Engineer: The target is an EthD domain-containing protein from the Terrabacteria group: MGYQITALYNRPADTAAFDAHYDDVHAPLTLELPGLRTFSVSRPGPGADGAEPAFYLIAVLGFDDQATAEAGLTGPVGRRALADLETFAQAGVTILTGPSEELA

The starting minibinder is: SNLSPEEQKLETLKSINPEAGEKLYAIYLEGKADTSKKTRKRLRKKLDKIAKKFTKSEQFKNDPKFRAALIQALIVVTQALIAAAAIAAANA

The predicted pose of the binder on its target:
Amino acid sequence: MGYQITALYNRPADTAAFDAHYDDVHAPLTLELPGLRTFSVSRPGPGADGAEPAFYLIAVLGFDDQATAEAGLTGPVGRRALADLETFAQAGVTILTGPSEELA
Amino acid sequence: SNLSPEEQKLETLKSINPEAGEKLYAIYLEGKADTSKKTRKRLRKKLDKIAKKFTKSEQFKNDPKFRAALIQALIVVTQALIAAAAIAAANA
């Protein structure tokens, strides 16, 4: 049973500033997490009705197990990554953690 | 009458390790009450210090329930500091 950390970012007031910091600072920092197996970023498009999506950016971090994810988040890199959120995610971010199962 | 999902995670931590829970709950409450940049910087420093202390503890190494509860509480407090920054920016 794998383990997953999901970050769901609300749309920022300044998307260019958000993207620059995320791409230049936050994503590279996240890639340094010990035990990180997979890391995907999705920028959702508008819905079928043309409505803005509920989230601006969705990041999914995959780990082999819960213990590995816990060690990563509580180590120096993980603590820096959590602290970095305050610098660019002021519009809000939802962080979810849990077991994951790869079905395909 | 009802605790929020965030407060429930802090109460769960308090039930497993009262010191860790009380310290993180205090940061949570202060960050919601005072959204100033000075306070946010001080609270972020305190949060890092608490995380370092308890992740090195014997309970963290030996108790999976404590590890899970601590991490959920750290996420809750981190999200509260982010929300405080948003409030401060909106009022600037």
């Amino acid at each position: 049973m794998g383990y997953q950390i999901t970050a769901l970012y609300n749309r920022p007031a300044d998307t260019a500033a958000f993207d620059a910091h995320y791409d230049d600072v936050h994503a590279p920092l996240t890639l340094e997490l010990p035990g990180l197996r997979t890391f995907s970023v999705s920028r959702p498009g508008p819905g079928a009705d043309g409505a803005e999506p509920a989230f601006y950016l969705i990041a999914v971090l995959g780990f082999d197990d819960q213990a590995t994810a816990e060690a990563g988040l509580t180590g120096p890199v993980g603590r820096r990554a959590l602290a970095d959120l305050e610098t660019f995610a002021q519009a809000g971010v939802t962080i979810l953690t849990g077991p994951s199962e790869e079905l395909a | 009458s009802n605790l929020s999902p965030e407060e429930q995670k802090l109460e769960t931590l308090k039930s497993i390790n009262p010191e860790a829970g009380e310290k993180l709950y205090a940061i949570y409450l202060e960050g919601k009450a005072d959204t100033s940049k000075k306070t946010r910087k001080r609270l972020r420093k305190k949060l890092d210090k608490i995380a370092k202390k308890f992740t090195k503890s014997e309970q963290f190494k030996n108790d999976p329930k404590f590890r899970a509860a601590l991490i959920q509480a750290l996420i809750v407090v981190t999200q509260a500091l982010i929300a405080a920054a948003a409030i401060a920016a909106a009022n600037a």

Analyst: All structures and mutation effects here are computed predictions, not measurements.

Engineer: Binder Leu74 only grazes target Thr74. What happens to affinity with L74Y?

Analyst: Predicted affinity falls, so leucine stays. The tyrosine reaches target Arg79 and Leu82, but its ring may be too bulky to sit comfortably there.

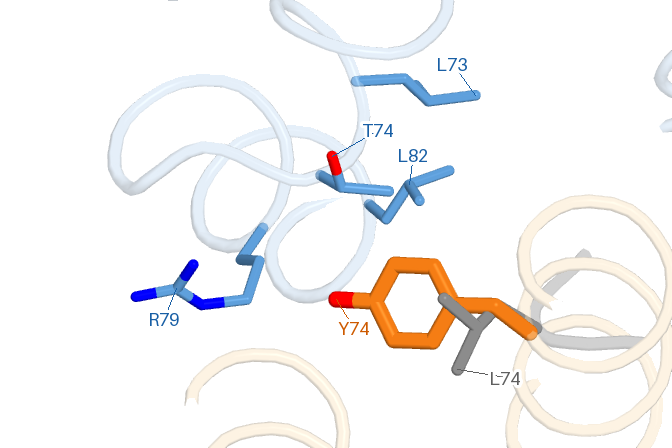
L74Y, with the old side chain gray, the new one orange, and target Leu73, Thr74, Arg79 and Leu82 blue. Only one of the repeated predictions is pictured each time, with dashes for its possible hydrogen bonds; the text goes by what most predictions agree on, which may be fewer bonds.

Engineer: Binder Arg67 forms a salt bridge with target Glu70. Briefly: R67K and binding?

Analyst: The mutation is predicted to impair it. Lysine touches Glu70 but loses the bridge, which arginine's longer, forked side chain probably makes more easily. Arg67 stays.

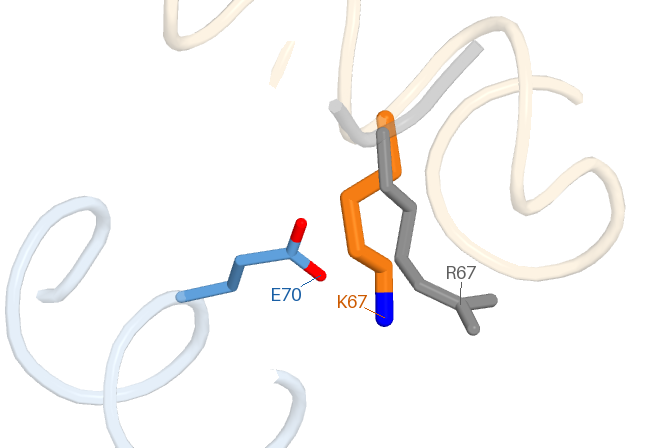
R67K beside target Glu70.

Engineer: Binder Leu81 brushes target Glu86. Does L81F disrupt association?

Analyst: No, modelled association is promoted, and L81F is kept. Phenylalanine rests against Glu86, perhaps covering more of its carbon chain. Binder Asp48 and Arg67 also settle against target Arg79 and Glu70 respectively, while binder Lys52 eases away from Arg79.

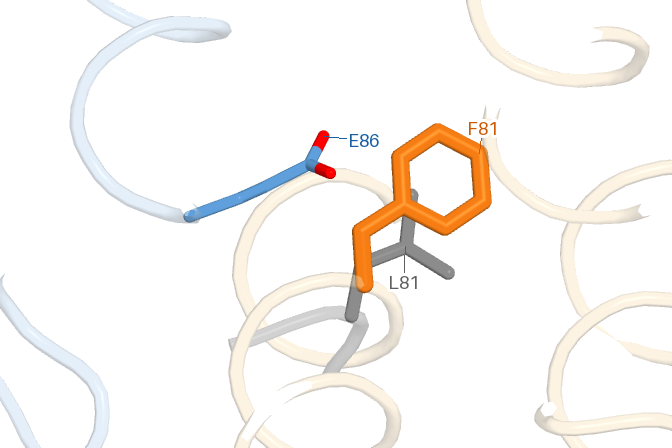
L81F beside target Glu86.

Engineer: Ala51, in binder helix 3, scarcely reaches target Arg79. What does A51M do to affinity?

Analyst: Predicted affinity rises sharply, making this the best design so far. Methionine lies against target Thr74 and Arg79, probably filling space that alanine leaves empty. Binder Leu74 also meets target Leu82, though the packing just gained by Asp48 and Arg67 goes.

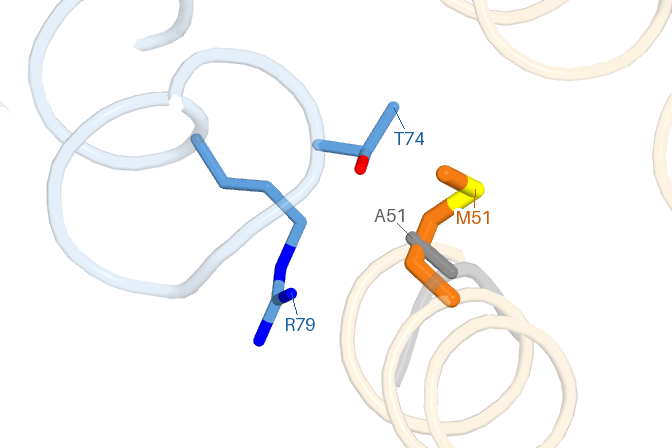
A51M with target Thr74 and Arg79.

Engineer: Binder Ala68 skims target Gln66 and Glu70, and binder Gln79 hydrogen-bonds to the backbone of target Val93. How about A68L with Q79F?

Analyst: They greatly impair predicted binding, and both are dropped. Leu68 remains peripheral. Phe79 trades the hydrogen bond for contact with target Val93, Thr94 and Ile95, and binder Gln72 loses its hydrogen bond to target Thr97. The ring may crowd this strand, but neither mutation is isolated.

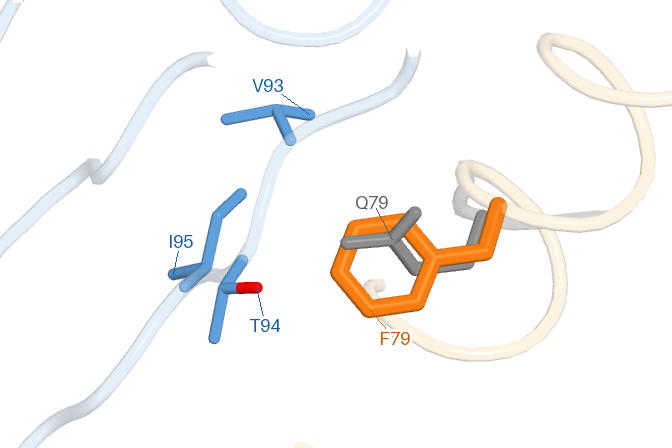
Q79F with target Val93, Thr94 and Ile95.

Engineer: Binder Lys52 now hardly meets target Arg79, while binder Ile71 sits against target Glu70, Leu73 and Thr74. Do K52D and I71L disrupt association?

Analyst: No, they are predicted to promote it, and both carry forward. Asp52 bridges to Arg79, Leu71 keeps the same neighbours, and binder Arg67 and Phe81 gain packing. Replacing a like charge with an opposite one could help, as could leucine's shape; this mutant cannot separate them.

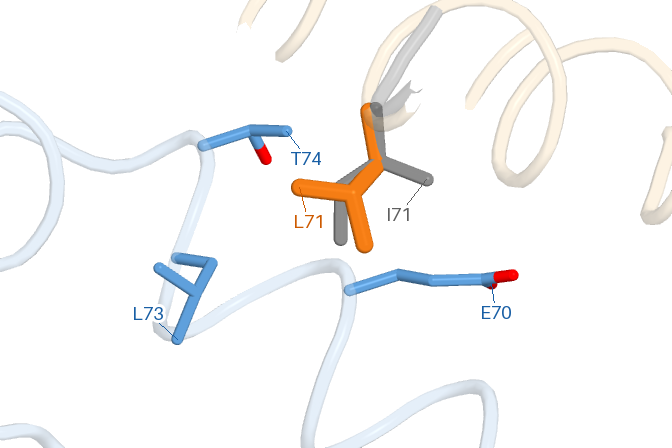
I71L with target Glu70, Leu73 and Thr74.

Engineer: Ile75, in binder helix 5, leans on target Ile95. What happens to affinity with I75V?

Analyst: Computed affinity holds steady. Valine still reaches Ile95, so the extra carbon seems dispensable. Ile75 stays.

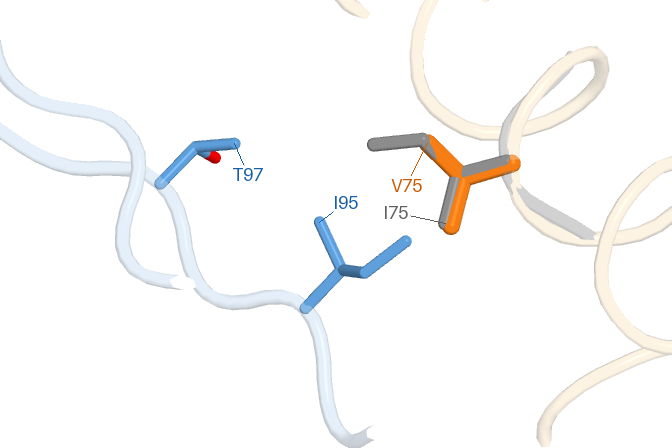
I75V with target Ile95 and Thr97.

Engineer: And at that same Ile95 contact, I75M and binding?

Analyst: No appreciable effect is predicted, so it is not kept. Methionine also touches Ile95, suggesting that several nonpolar shapes fit.

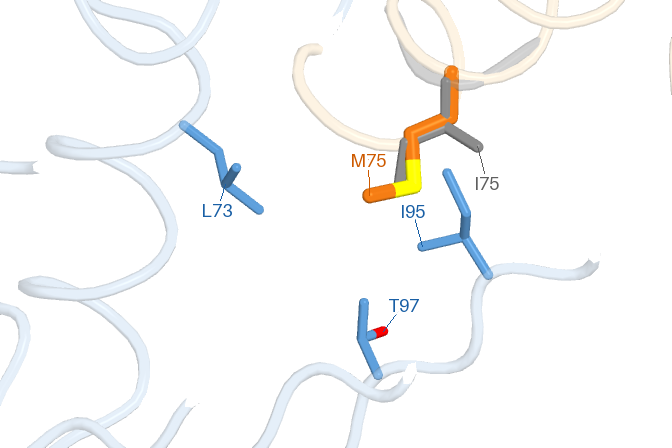
I75M with target Leu73, Ile95 and Thr97.

Engineer: Binder Arg44 touches target Ala83 and bridges to Glu86; binder Ile82 contacts target Leu85 and Glu86. Do R44H and I82V disrupt association?

Analyst: No, modelled association is essentially unaffected, and neither is adopted. His44 touches both partners and hydrogen-bonds to Glu86, possibly standing in for the bridge, while Val82 keeps isoleucine's contacts. Binder Ala85 replaces Phe81 against Glu86, and the binder's Asp52 bridge is lost.

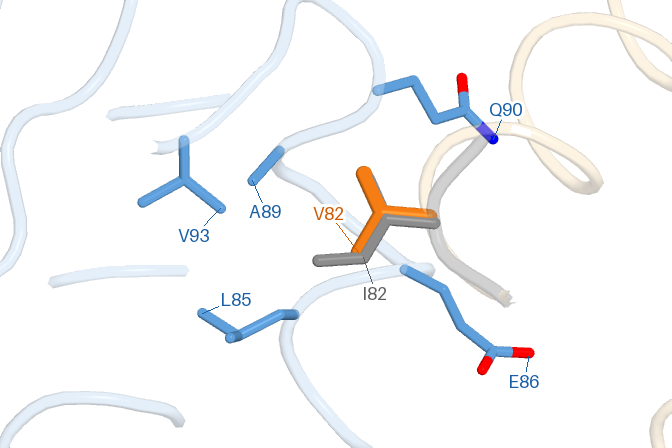
I82V with target Leu85, Glu86, Ala89, Gln90 and Val93.

Engineer: Binder Phe81 rests on target Glu86. What happens to affinity on reverting it with F81L?

Analyst: Predicted affinity holds steady. Leucine now lies against Glu86 too, so the ring's earlier advantage seems to depend on the surrounding sequence. Phe81 stays.

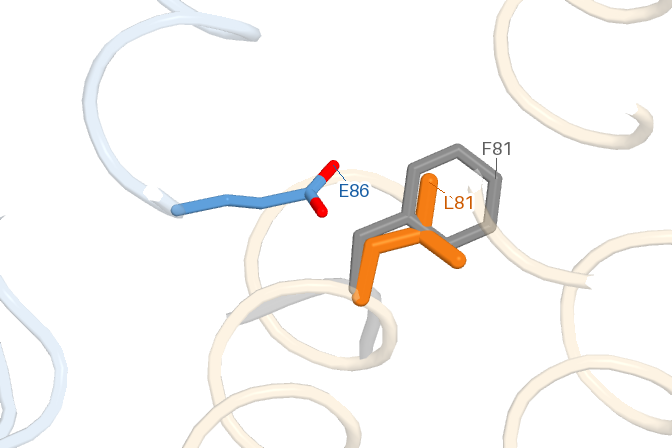
F81L beside target Glu86.

Engineer: Binder Arg44 pairs with target Glu86, and binder Leu74 contacts target Thr74 and Leu82. Briefly: R44L plus L74M?

Analyst: No real effect on predicted binding, and neither is kept. Leu44 touches target Ala83 and Glu86 without a bridge, and Met74 keeps both contacts, while binder Phe60 and Phe81 lose packing. The charge at binder position 44 appears optional.

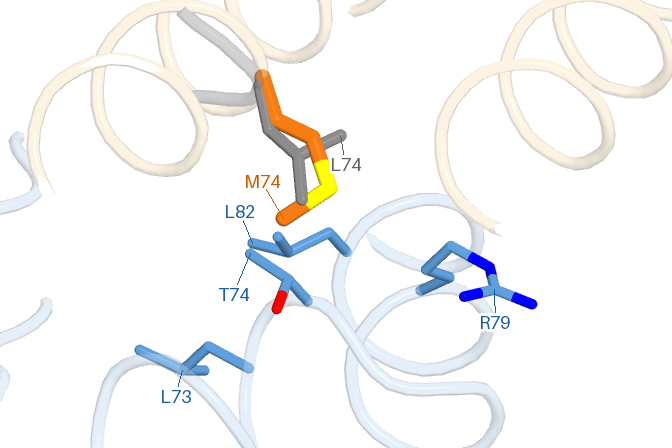
L74M with target Leu73, Thr74, Arg79 and Leu82.

Engineer: Binder Asp48 bridges to target Arg79, and binder Ala86 touches target Gln90. Do D48E and A86L disrupt association?

Analyst: No, computed association is about the same, so both are set aside. Glu48 keeps the bridge and adds packing, and Leu86 still touches Gln90. Losing the binder's Asp52 bridge and Phe81 contact may offset any gain.

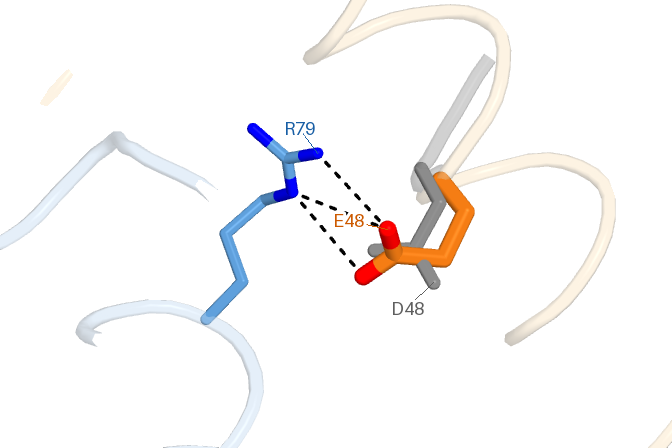
D48E in the double mutant, beside target Arg79.

Engineer: What happens to affinity when D48E alone alters that Arg79 bridge?

Analyst: Predicted affinity again holds steady, so A86L apparently adds little. Glu48 lies along Arg79 and bridges to it, with the same two losses. The binder's two acids may compete for one arginine. Asp48 stays.

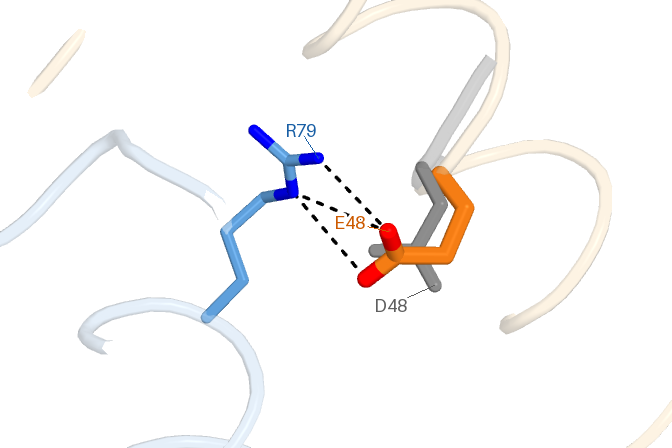
D48E alone, beside target Arg79.

Engineer: Binder Leu74 and Thr78 both touch target Leu82, and Leu74 also meets target Thr74. Briefly: L74Q with T78F?

Analyst: No net effect on binding is expected, and neither is kept. Gln74 leaves Leu82, keeps Thr74 and hydrogen-bonds to the backbone of target Leu73. Phe78 spreads over target Arg79, Leu82 and Ala83. These gains may balance the loss of the binder's Arg44 bridge and Phe81 contact.

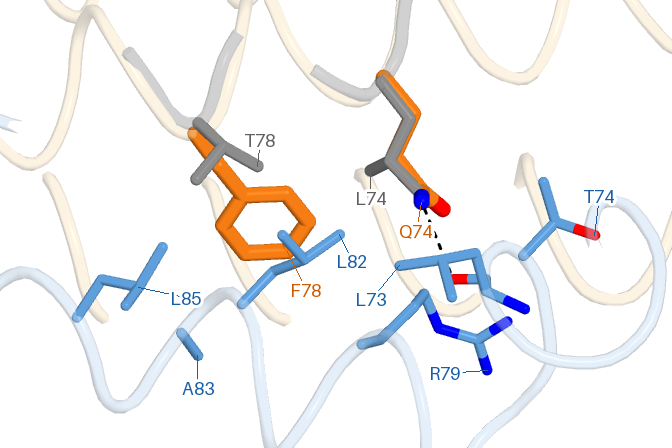
L74Q and T78F with target Leu73, Thr74, Arg79, Leu82, Ala83 and Leu85.

Engineer: With binder Leu74 back against target Thr74 and Leu82, and binder Ile75 on target Ile95, do L74F and I75Q disrupt association?

Analyst: Yes, predicted association weakens, and both are dropped. Phe74 contacts target Arg79 and Leu82, as tyrosine does, while Gln75 only skims target Ile95 and Thr97. The binder also loses Arg67's packing and Gln72's hydrogen bond. Aromatic bulk, lost nonpolar contact or both could be responsible.

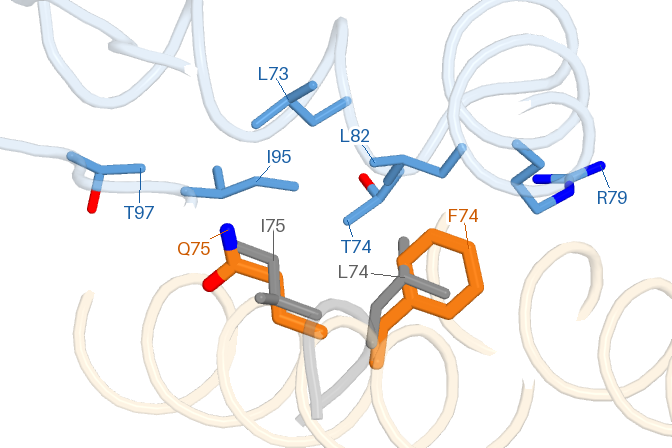
L74F and I75Q with target Leu73, Thr74, Arg79, Leu82, Ile95 and Thr97.

Engineer: Binder Gln79 hydrogen-bonds to the backbone of target Val93. What does Q79V do to affinity?

Analyst: Modelled affinity holds steady, and Gln79 stays. Valine gives up the bond and hardly reaches Val93, so losing that bond alone is unlikely to explain the A68L and Q79F mutant.

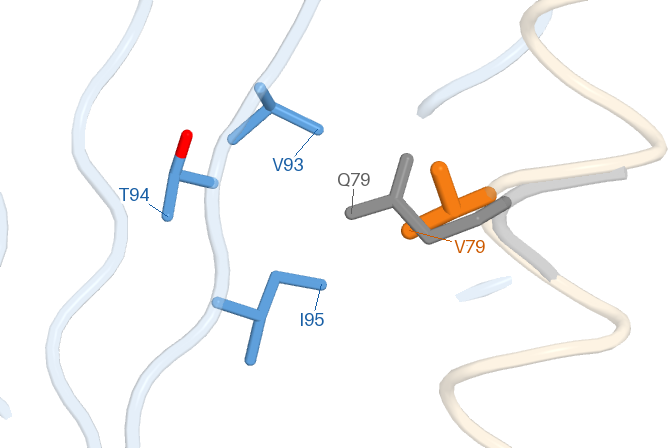
Q79V with target Val93, Thr94 and Ile95.

Engineer: Binder Ala68 makes glancing contact with target Gln66 and Glu70. A68S and binding?

Analyst: No notable effect is predicted. Serine makes equally little contact, probably leaving its hydroxyl nothing to contribute. Ala68 stays.

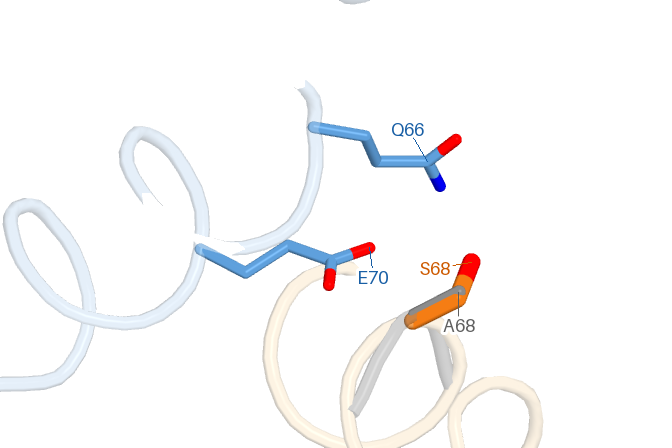
A68S with target Gln66 and Glu70.

Engineer: Which design is best overall?

Analyst: The one carrying A51M, K52D, I71L and L81F, which is predicted to bind far better than the start, with a confidently modelled interface: SNLSPEEQKLETLKSINPEAGEKLYAIYLEGKADTSKKTRKRLRKKLDKIMDKFTKSEQFKNDPKFRAALLQALIVVTQAFIAAAAIAAANA

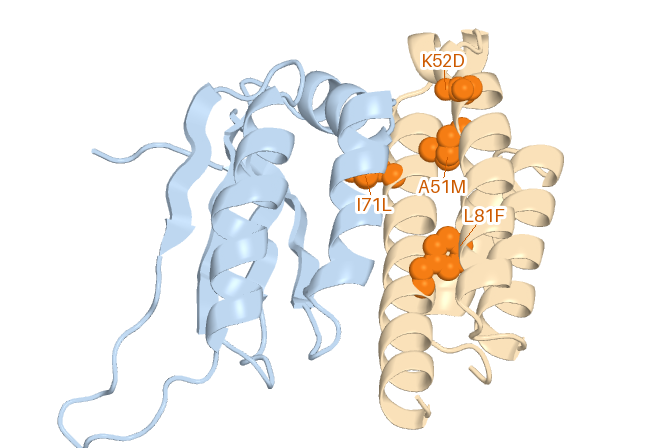
The final complex, with the target pale blue, the binder pale orange and side chains that differ from the start as orange spheres.

Engineer: What does this target want from a binder?

Analyst: The predictions favor nonpolar contact along the target's helices, most clearly methionine at binder position 51 against target Thr74 and Arg79. Binder Leu71 and Leu74 extend that patch, and isoleucine, valine or methionine at binder position 75 covers target Ile95. Phenylalanine at binder position 81 helps only in some settings.

Around that patch they favor complementary charges: arginine over lysine at binder position 67 for target Glu70, and acidic residues at binder positions 48 and 52 for target Arg79, though one bridge may suffice. Binder Arg40 and Arg44 pair with target Glu86, with Arg44 seemingly replaceable.

They disfavor tyrosine at binder position 74. Evidence from double mutants also argues for caution with phenylalanine at 74 or 79, glutamine at 75 and leucine at 68. Both unfavorable pairs lose the hydrogen bond from binder Gln72 to target Thr97, so it looks worth preserving.